The target is a BAG domain-containing protein from Araneus ventricosus.

Target sequence: MDRAKAKRATVRQLFTKLVTKMESATELPINERFTKVNKVESLFDLKNQLIEKIDELKKLDNEIEAIIDINDLEGELIASDKYRKNGISCRTKIERCILLLEKESNVIPRNETRNNNDSNIGSSNRNR

Starting binder sequence: SIYSEKERAEMIEFARYLIPAAYKVVDDEEEKSYYLSIALQLLKDIEYETISADEIFSKMRSVYFQIILGIPN

Computed backbone of the complex, before any changes:
């Protein structure tokens, strides 16, 4: 019990630090020398690290829940739920940020993909 | 001046991002001081134009990766 709780406390600290890193990384400015590609790669790396910590916490939570006194179980579940919700929220924010950045990249070469302003005026007009 | 107005603005914008990011992300007070000293030196280098824009951004990128991803130089 005590060893598993001590390990989980450390993993929880690392997880909280990772959440802070991801929040800072989503605010990274983009310019000619720090491109969307660089930002997406950083966010993807942090997302993978987040998933690893989430999975590790889930494993430790299950181990502790299996052996904890029933009288302590409710408090245990409430505390672990806080970390689980934070992980979901952070993962969702980073996935959304990556998706939006990749969509901007895919939209940029519009003149190359279809050249809708071309010979088919009717269809181009619907691009408003 | 060896920097365009756009390059100078981007350098300053990045520095304004890095300093708060270091304070948020780095737990150890000595590490915070270390990254602050690097950022202040970069601001001096920008002001006095002692190194190229490419070198400024390369150093800033290196600091970003150290702070956020834990990747050493």
């Amino acid at each position: 019990m005590d060893r598993a709780k001590a390990k989980r406390a450390t993993v929880r600290q690392l997880f909280t630090k990772l959440v802070t890193k991801m929040e800072s990384a989503t605010e990274l400015p983009i310019n000619e020398r720090f491109t969307k590609v660089n930002k997406v790669e950083s966010l993807f790396d942090l997302k993978n690290q987040l998933i690893e910590k989430i999975d590790e916490l889930k494993k430790l939570d299950n181990e502790i829940e299996a052996i904890i006194d029933i009288n302590d179980l409710e408090g245990e579940l409430i505390a672990s739920d806080k970390y689980r919700k934070n992980g979901i929220s952070c993962r969702t924010k980073i996935e959304r940020c990556i998706l939006l950045l990749e969509k901007e990249s895919n939209v940029i070469p519009r003149n190359e993909t279809r050249n809708n302003n071309d010979s088919n005026i009717g269809s181009s007009n619907r691009n408003r | 001046s060896i920097y365009s107005e756009k390059e100078r603005a981007e350098m300053i914008e990045f520095a304004r991002y890095l300093i708060p990011a270091a304070y948020k992300v780095v737990d150890d007070e000595e590490e915070k001081s270390y990254y602050l000293s690097i950022a202040l030196q970069l601001l001096k280098d920008i002001e006095y134009e002692t190194i190229s824009a490419d070198e400024i951004f390369s150093k800033m990128r290196s600091v970003y990766f150290q702070i956020i991803l834990g990747i050493p130089n």

All structures and binding effects described here are computed, not measured.

Assuming the binder acquires F14V and V25T, the complex is predicted to be far more stable. In the binder's first helix, V14 keeps the old phenylalanine's contact with target F34 but gives up L28, while T25 lies against target T20 and K21 as valine did. Binder F65 also reaches target S42. These modest shifts do not explain so large a gain, and neither mutation can be credited alone. This design becomes the baseline.

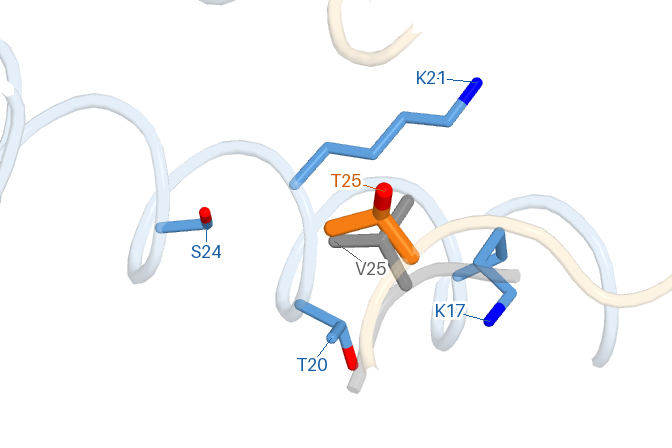
V25T beside target K17, T20, K21 and S24, with the old side chain gray, the new one orange and target residues blue. Throughout, dashed lines are the polar contacts of just the one model drawn; the text goes by what most predictions agree on, which may be fewer bonds.

F57Y with Y64S, both in the third helix, is computed to be strongly unfavorable. Y57 still rests on target R33. Serine at 64, however, retains only target F34, losing the tyrosine's packing on L28 and S42 and its hydrogen bond to S42. That loss is the likelier cause, and the pair is dropped.

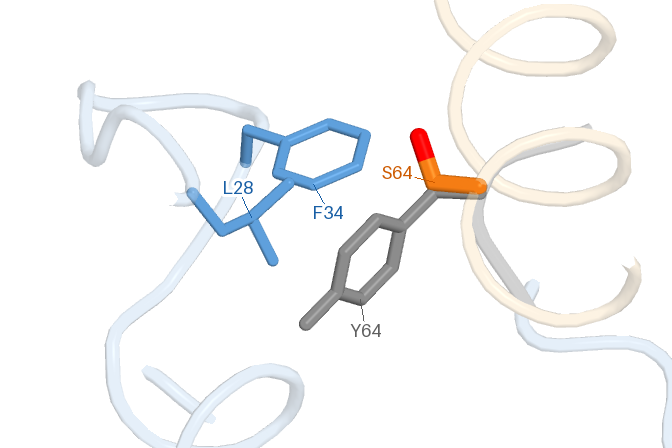
Y64S with target L28 and F34, the old binder laid onto the new pose.

The E10H variant is expected to lose much of its affinity. Binder E10 touches target N31 and hydrogen-bonds to the backbone of E32, despite the nearby like charge. Histidine keeps only the N31 contact. The lost bond or the bulkier ring may outweigh any relief of repulsion, so E10 stays.

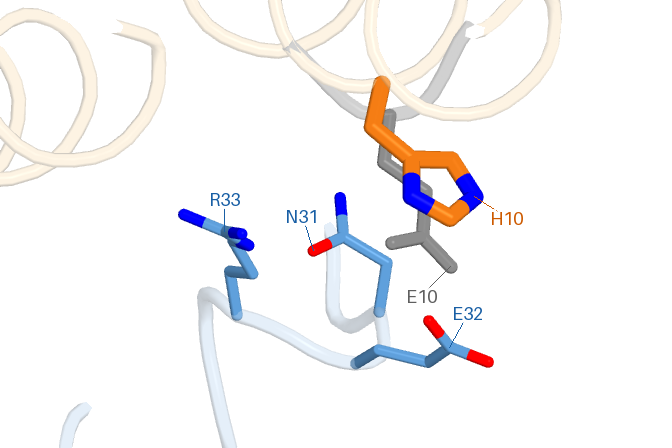
E10H with target N31, E32 and R33.

With F57W and L69W, the modelled complex seems just as tightly bound. W57 spreads from target R33 onto N31 and F34, whereas W69 keeps S42 but loses leucine's contacts with D45 and L46. A gain and a loss may be cancelling. The baseline is unchanged.

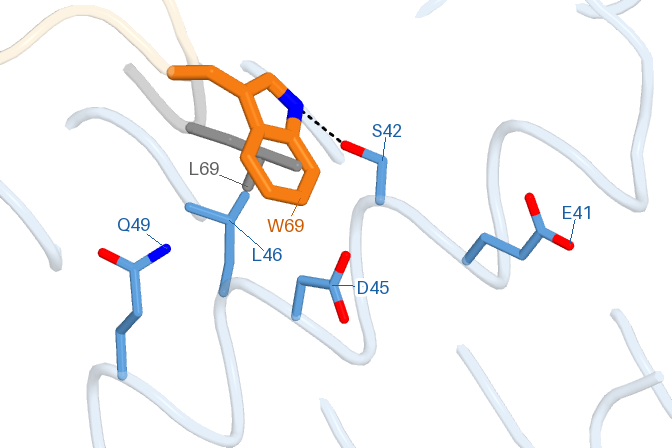
L69W with target E41, S42, D45, L46 and Q49.

With I68K, predicted binding weakens sharply. Binder I68 sits against target A25 and L46, a nonpolar patch that plausibly resists a charged lysine. The variant cannot be placed reliably on the target, so its contacts are unknown. I68 remains.

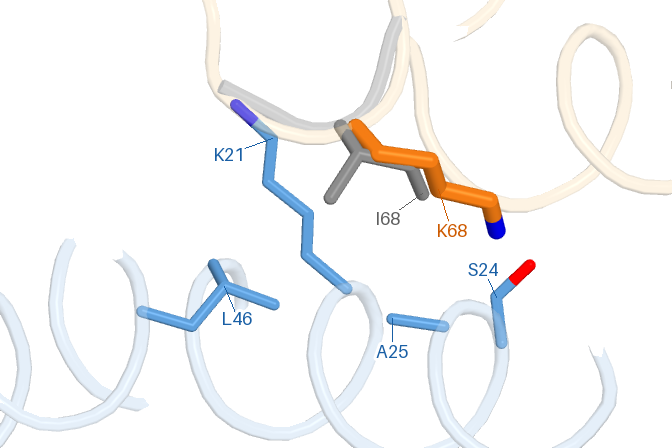
I68K laid onto the earlier design's pose, with target K21, S24, A25 and L46.

If the binder takes E10Y and T25S, the complex is expected to be less stable. Y10 lies against target N31 and E32 without glutamate's backbone hydrogen bond. S25 trades packing on target T20 and K21 for a hydrogen bond to S24, while binder Y17 loses its own bond to S24. Either mutation could be responsible, and neither is kept.

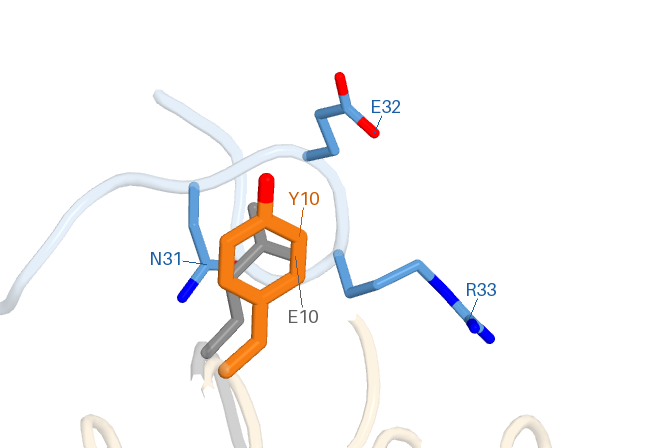
E10Y with target N31, E32 and R33.

A21P is predicted to be highly unfavorable. Binder A21 only grazes target S24, but it lies within the first helix, where proline removes a backbone hydrogen-bond donor. A distorted helix could explain why no dependable pose emerges. Alanine stays.

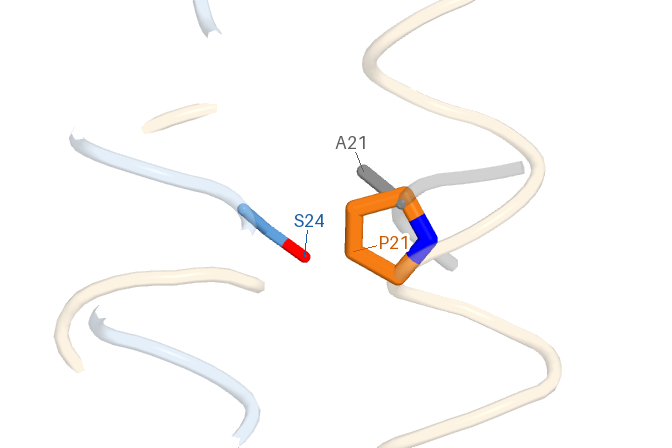
A21P with target S24.

The variant carrying Y64N and I68A is computed to lose a great deal of affinity. The original binder side chains cover target L28, F34, S42, A25 and L46, and their smaller replacements offer much less nonpolar surface, which probably matters here. The new pose is too uncertain to read, and the baseline stands.

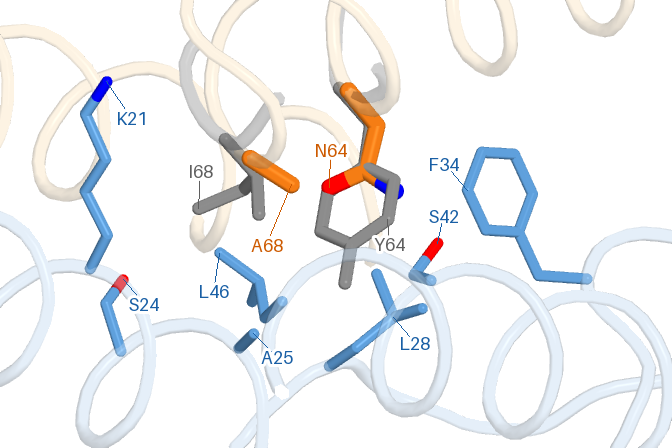
Y64N and I68A with target K21, S24, A25, L28, F34, S42 and L46.

With K6N and L69R, the modelled complex seems more loosely bound. In the first helix, N6 gives up lysine's salt bridge to target E32. R69 forms salt bridges with target E41 and D45 but leaves S42 and L46. The new charge pairs apparently fail to repay the combined losses, so the design is set aside.

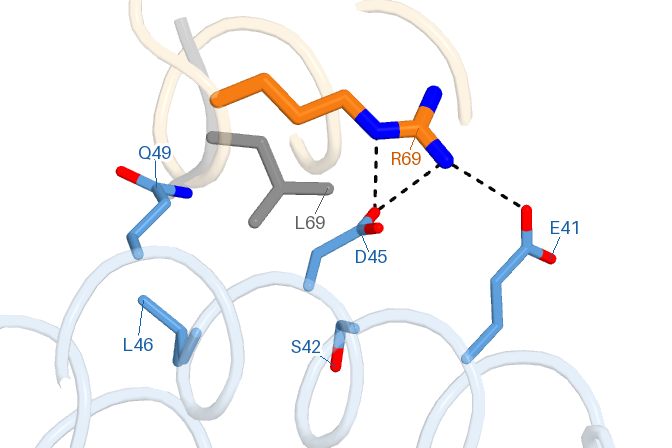
L69R with target E41, S42, D45, L46 and Q49.

With F57W alone, predicted binding improves. Phenylalanine touches only target R33, while the broader indole also covers N31 and F34, and binder V14 gains target P29. The added packing seems to outweigh the loss of the binder's K6 salt bridge to E32 and Y17 hydrogen bond to S24. It also suggests that L69W offset this benefit earlier. F57W joins the baseline.

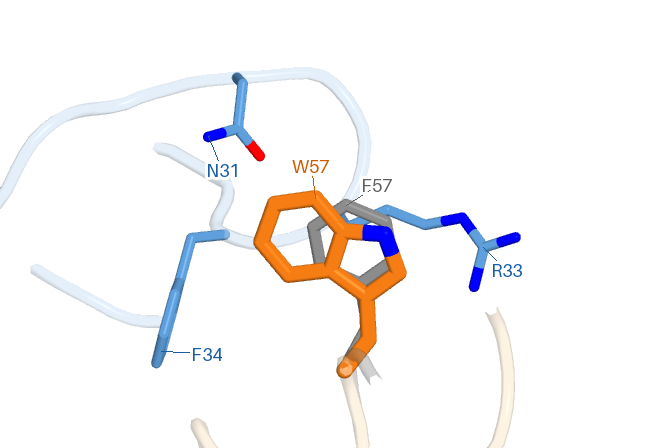
F57W with target N31, R33 and F34.

Assuming the binder acquires A39L and F65N, the complex is predicted to be more stable. Position 39, in the second helix, has no lasting target contact before or after, and N65 gives up phenylalanine's contact with target S42. Binder I68 and L69 also lose touch with target L46 and D45, respectively. The contacts do not explain the gain. Both mutations are carried forward.

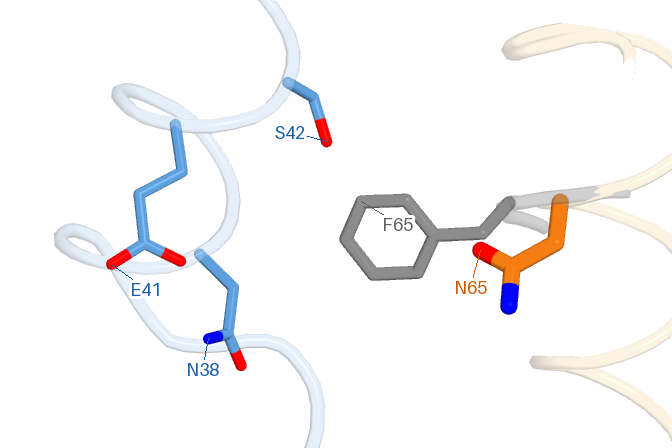
F65N with target N38, E41 and S42.

D27K with Y64I is computed to be very unfavorable. Reversing the charge in the binder's loop removes a salt bridge with target K17. I64 keeps target L28 but loses F34 and the hydrogen bond to S42, and binder V14 and W57 also come away from F34. Both mutations may contribute, and both are discarded.

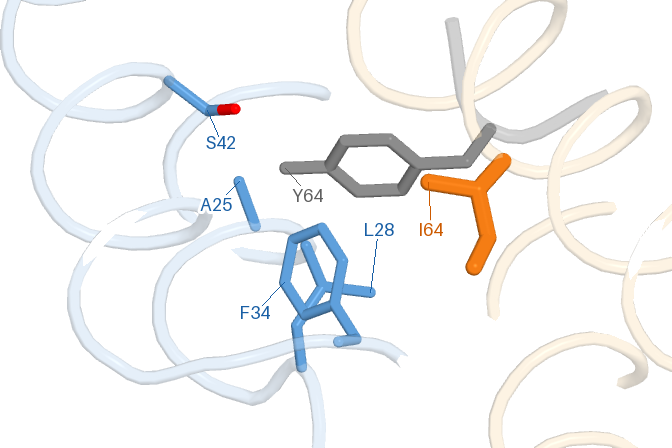
Y64I with target A25, L28, F34 and S42.

The variant with E7G and E10R is expected to lose substantial affinity. G7 cannot make glutamate's salt bridge to target R33. R10 leaves target N31 for a different stretch, touching target A66 and I67 and hydrogen-bonding to the backbone of target E65, A66 and I68. Contacts with target P29 and S24 also fall away, suggesting that the binder has shifted. The baseline keeps both glutamates.

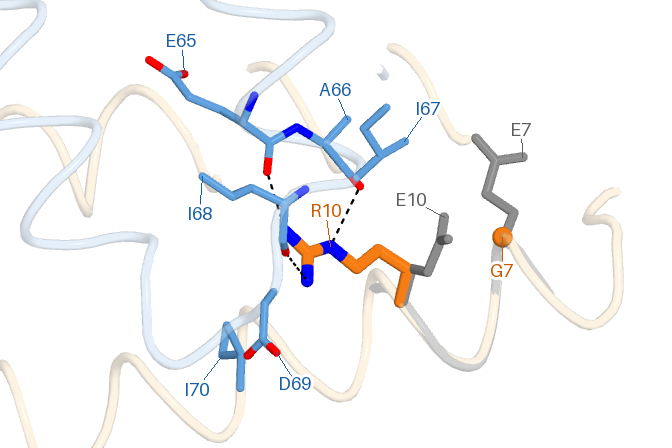
E10R and E7G with target E65, A66, I67, I68, D69 and I70, the old binder laid onto the new pose.

With M60E, the modelled complex seems about as tightly bound. Methionine in the third helix just brushes target F34, and glutamate settles against it with no clear benefit. The position may be peripheral enough to tolerate a charge. M60 is retained.

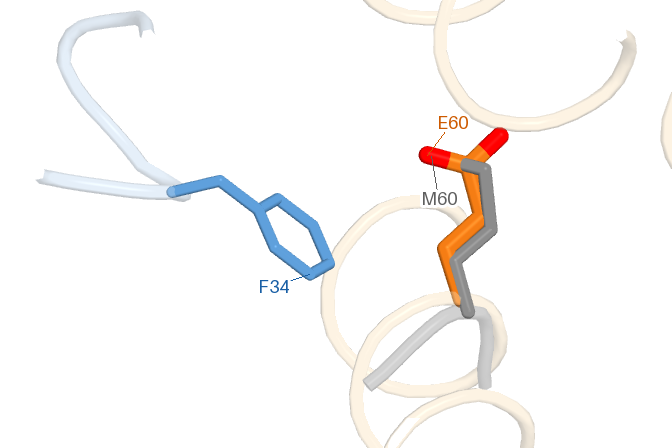
M60E with target F34.

With E13D and R61P, predicted binding weakens greatly. The shorter D13 hardly reaches target P29, on which glutamate rested. P61 still touches target F34 but loses arginine's hydrogen bonds to N38 and the R33 backbone, and it may also bend the third helix. Neither mutation is adopted.

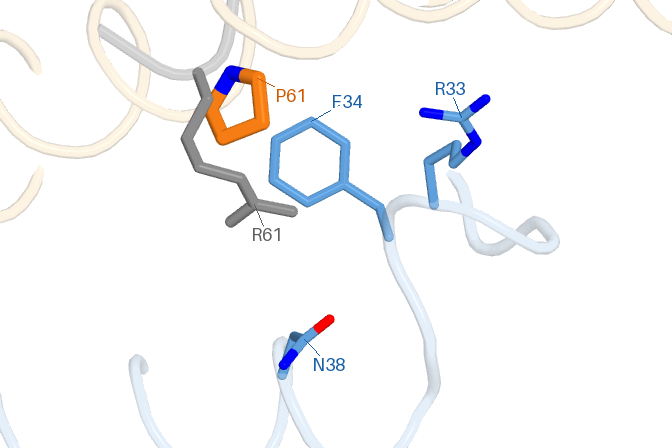
R61P with target R33, F34 and N38.

If the binder takes Y17E and W57Y, the complex is expected to be far less stable. Binder Y17 spans target S24, E27, L28 and P29, with a hydrogen bond to the S24 backbone, whereas E17 keeps only P29. Y57 holds target R33 and F34 but loses N31. Reduced aromatic coverage is a plausible cause, and the baseline remains.

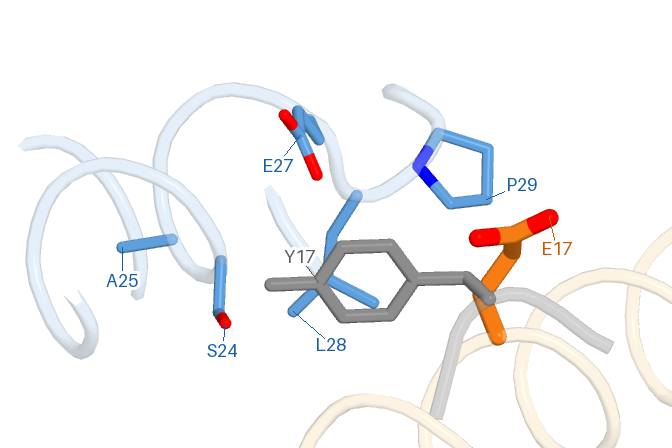
Y17E with target S24, A25, E27, L28 and P29.

Y17F is predicted to have essentially no effect. Phenylalanine loses the hydrogen bond to target S24 but preserves the packing on S24, E27, L28 and P29. This suggests that the ring matters more than its hydroxyl. The baseline keeps Y17.

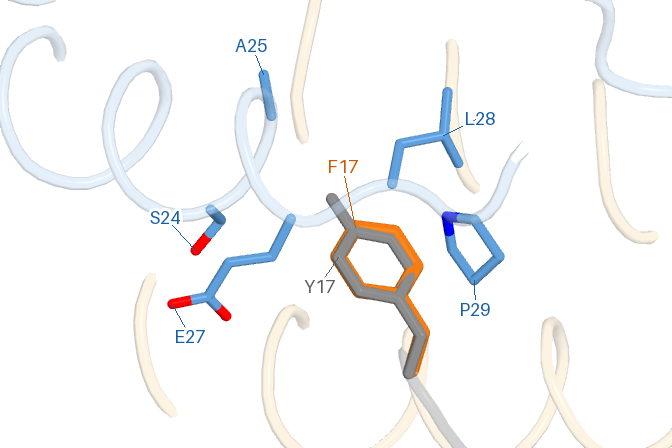
Y17F with target S24, A25, E27, L28 and P29.

The variant with K6R and E10T is computed to keep roughly the baseline's affinity. R6, like lysine in this baseline, only skims target E32, and T10 maintains the contact with target N31. Position 10 therefore seems not to require a negative charge, at least in this pairing. The mutations are not carried forward.

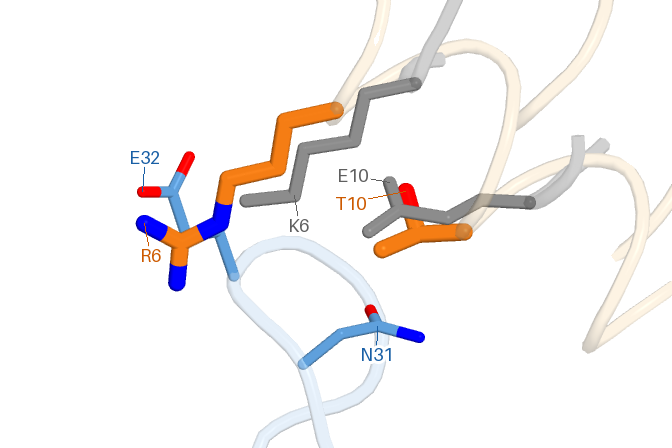
E10T and K6R with target N31 and E32.

The best design overall combines F14V, V25T, A39L, F57W and F65N. It is predicted to bind far better than the starting binder, and its interface is modelled with confidence.

Final binder sequence: SIYSEKERAEMIEVARYLIPAAYKTVDDEEEKSYYLSILLQLLKDIEYETISADEIWSKMRSVYNQIILGIPN

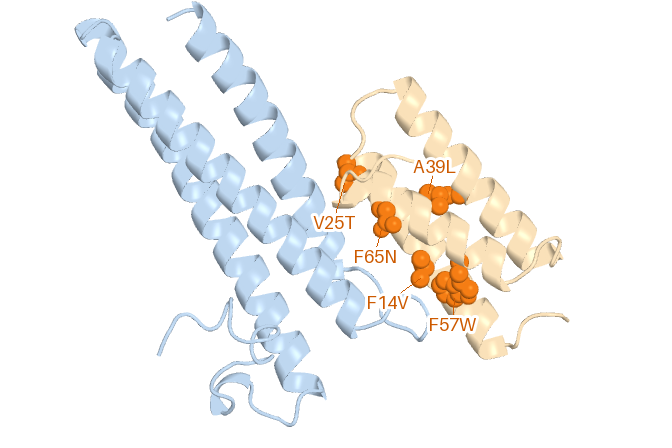
The whole final complex, with the target pale blue, the binder pale orange and the side chains that differ from the start as orange spheres.

For this target, the predictions favor broad aromatic packing around the loop from L28 to F34. On the binder, that means tryptophan at 57 against target N31, R33 and F34, tyrosine or phenylalanine at 17 across S24, E27, L28 and P29, and tyrosine at 64 to bridge L28, F34 and S42. They also favor aliphatic side chains at 68 and 69, near target L46. V14 with T25, and L39 with N65, are supported only as pairs.

Around this core, the favored design keeps binder E7 and D54 paired with target R33, D27 paired with target K17, and R61 hydrogen-bonded to target N38 and the R33 backbone, although none is tested alone. Binder position 10 appears to suit glutamate or threonine better than histidine, tyrosine or arginine. The predictions argue against proline within the contacting helices, lysine at 68, shrinking the aromatic anchors, and giving up established contacts for new salt bridges.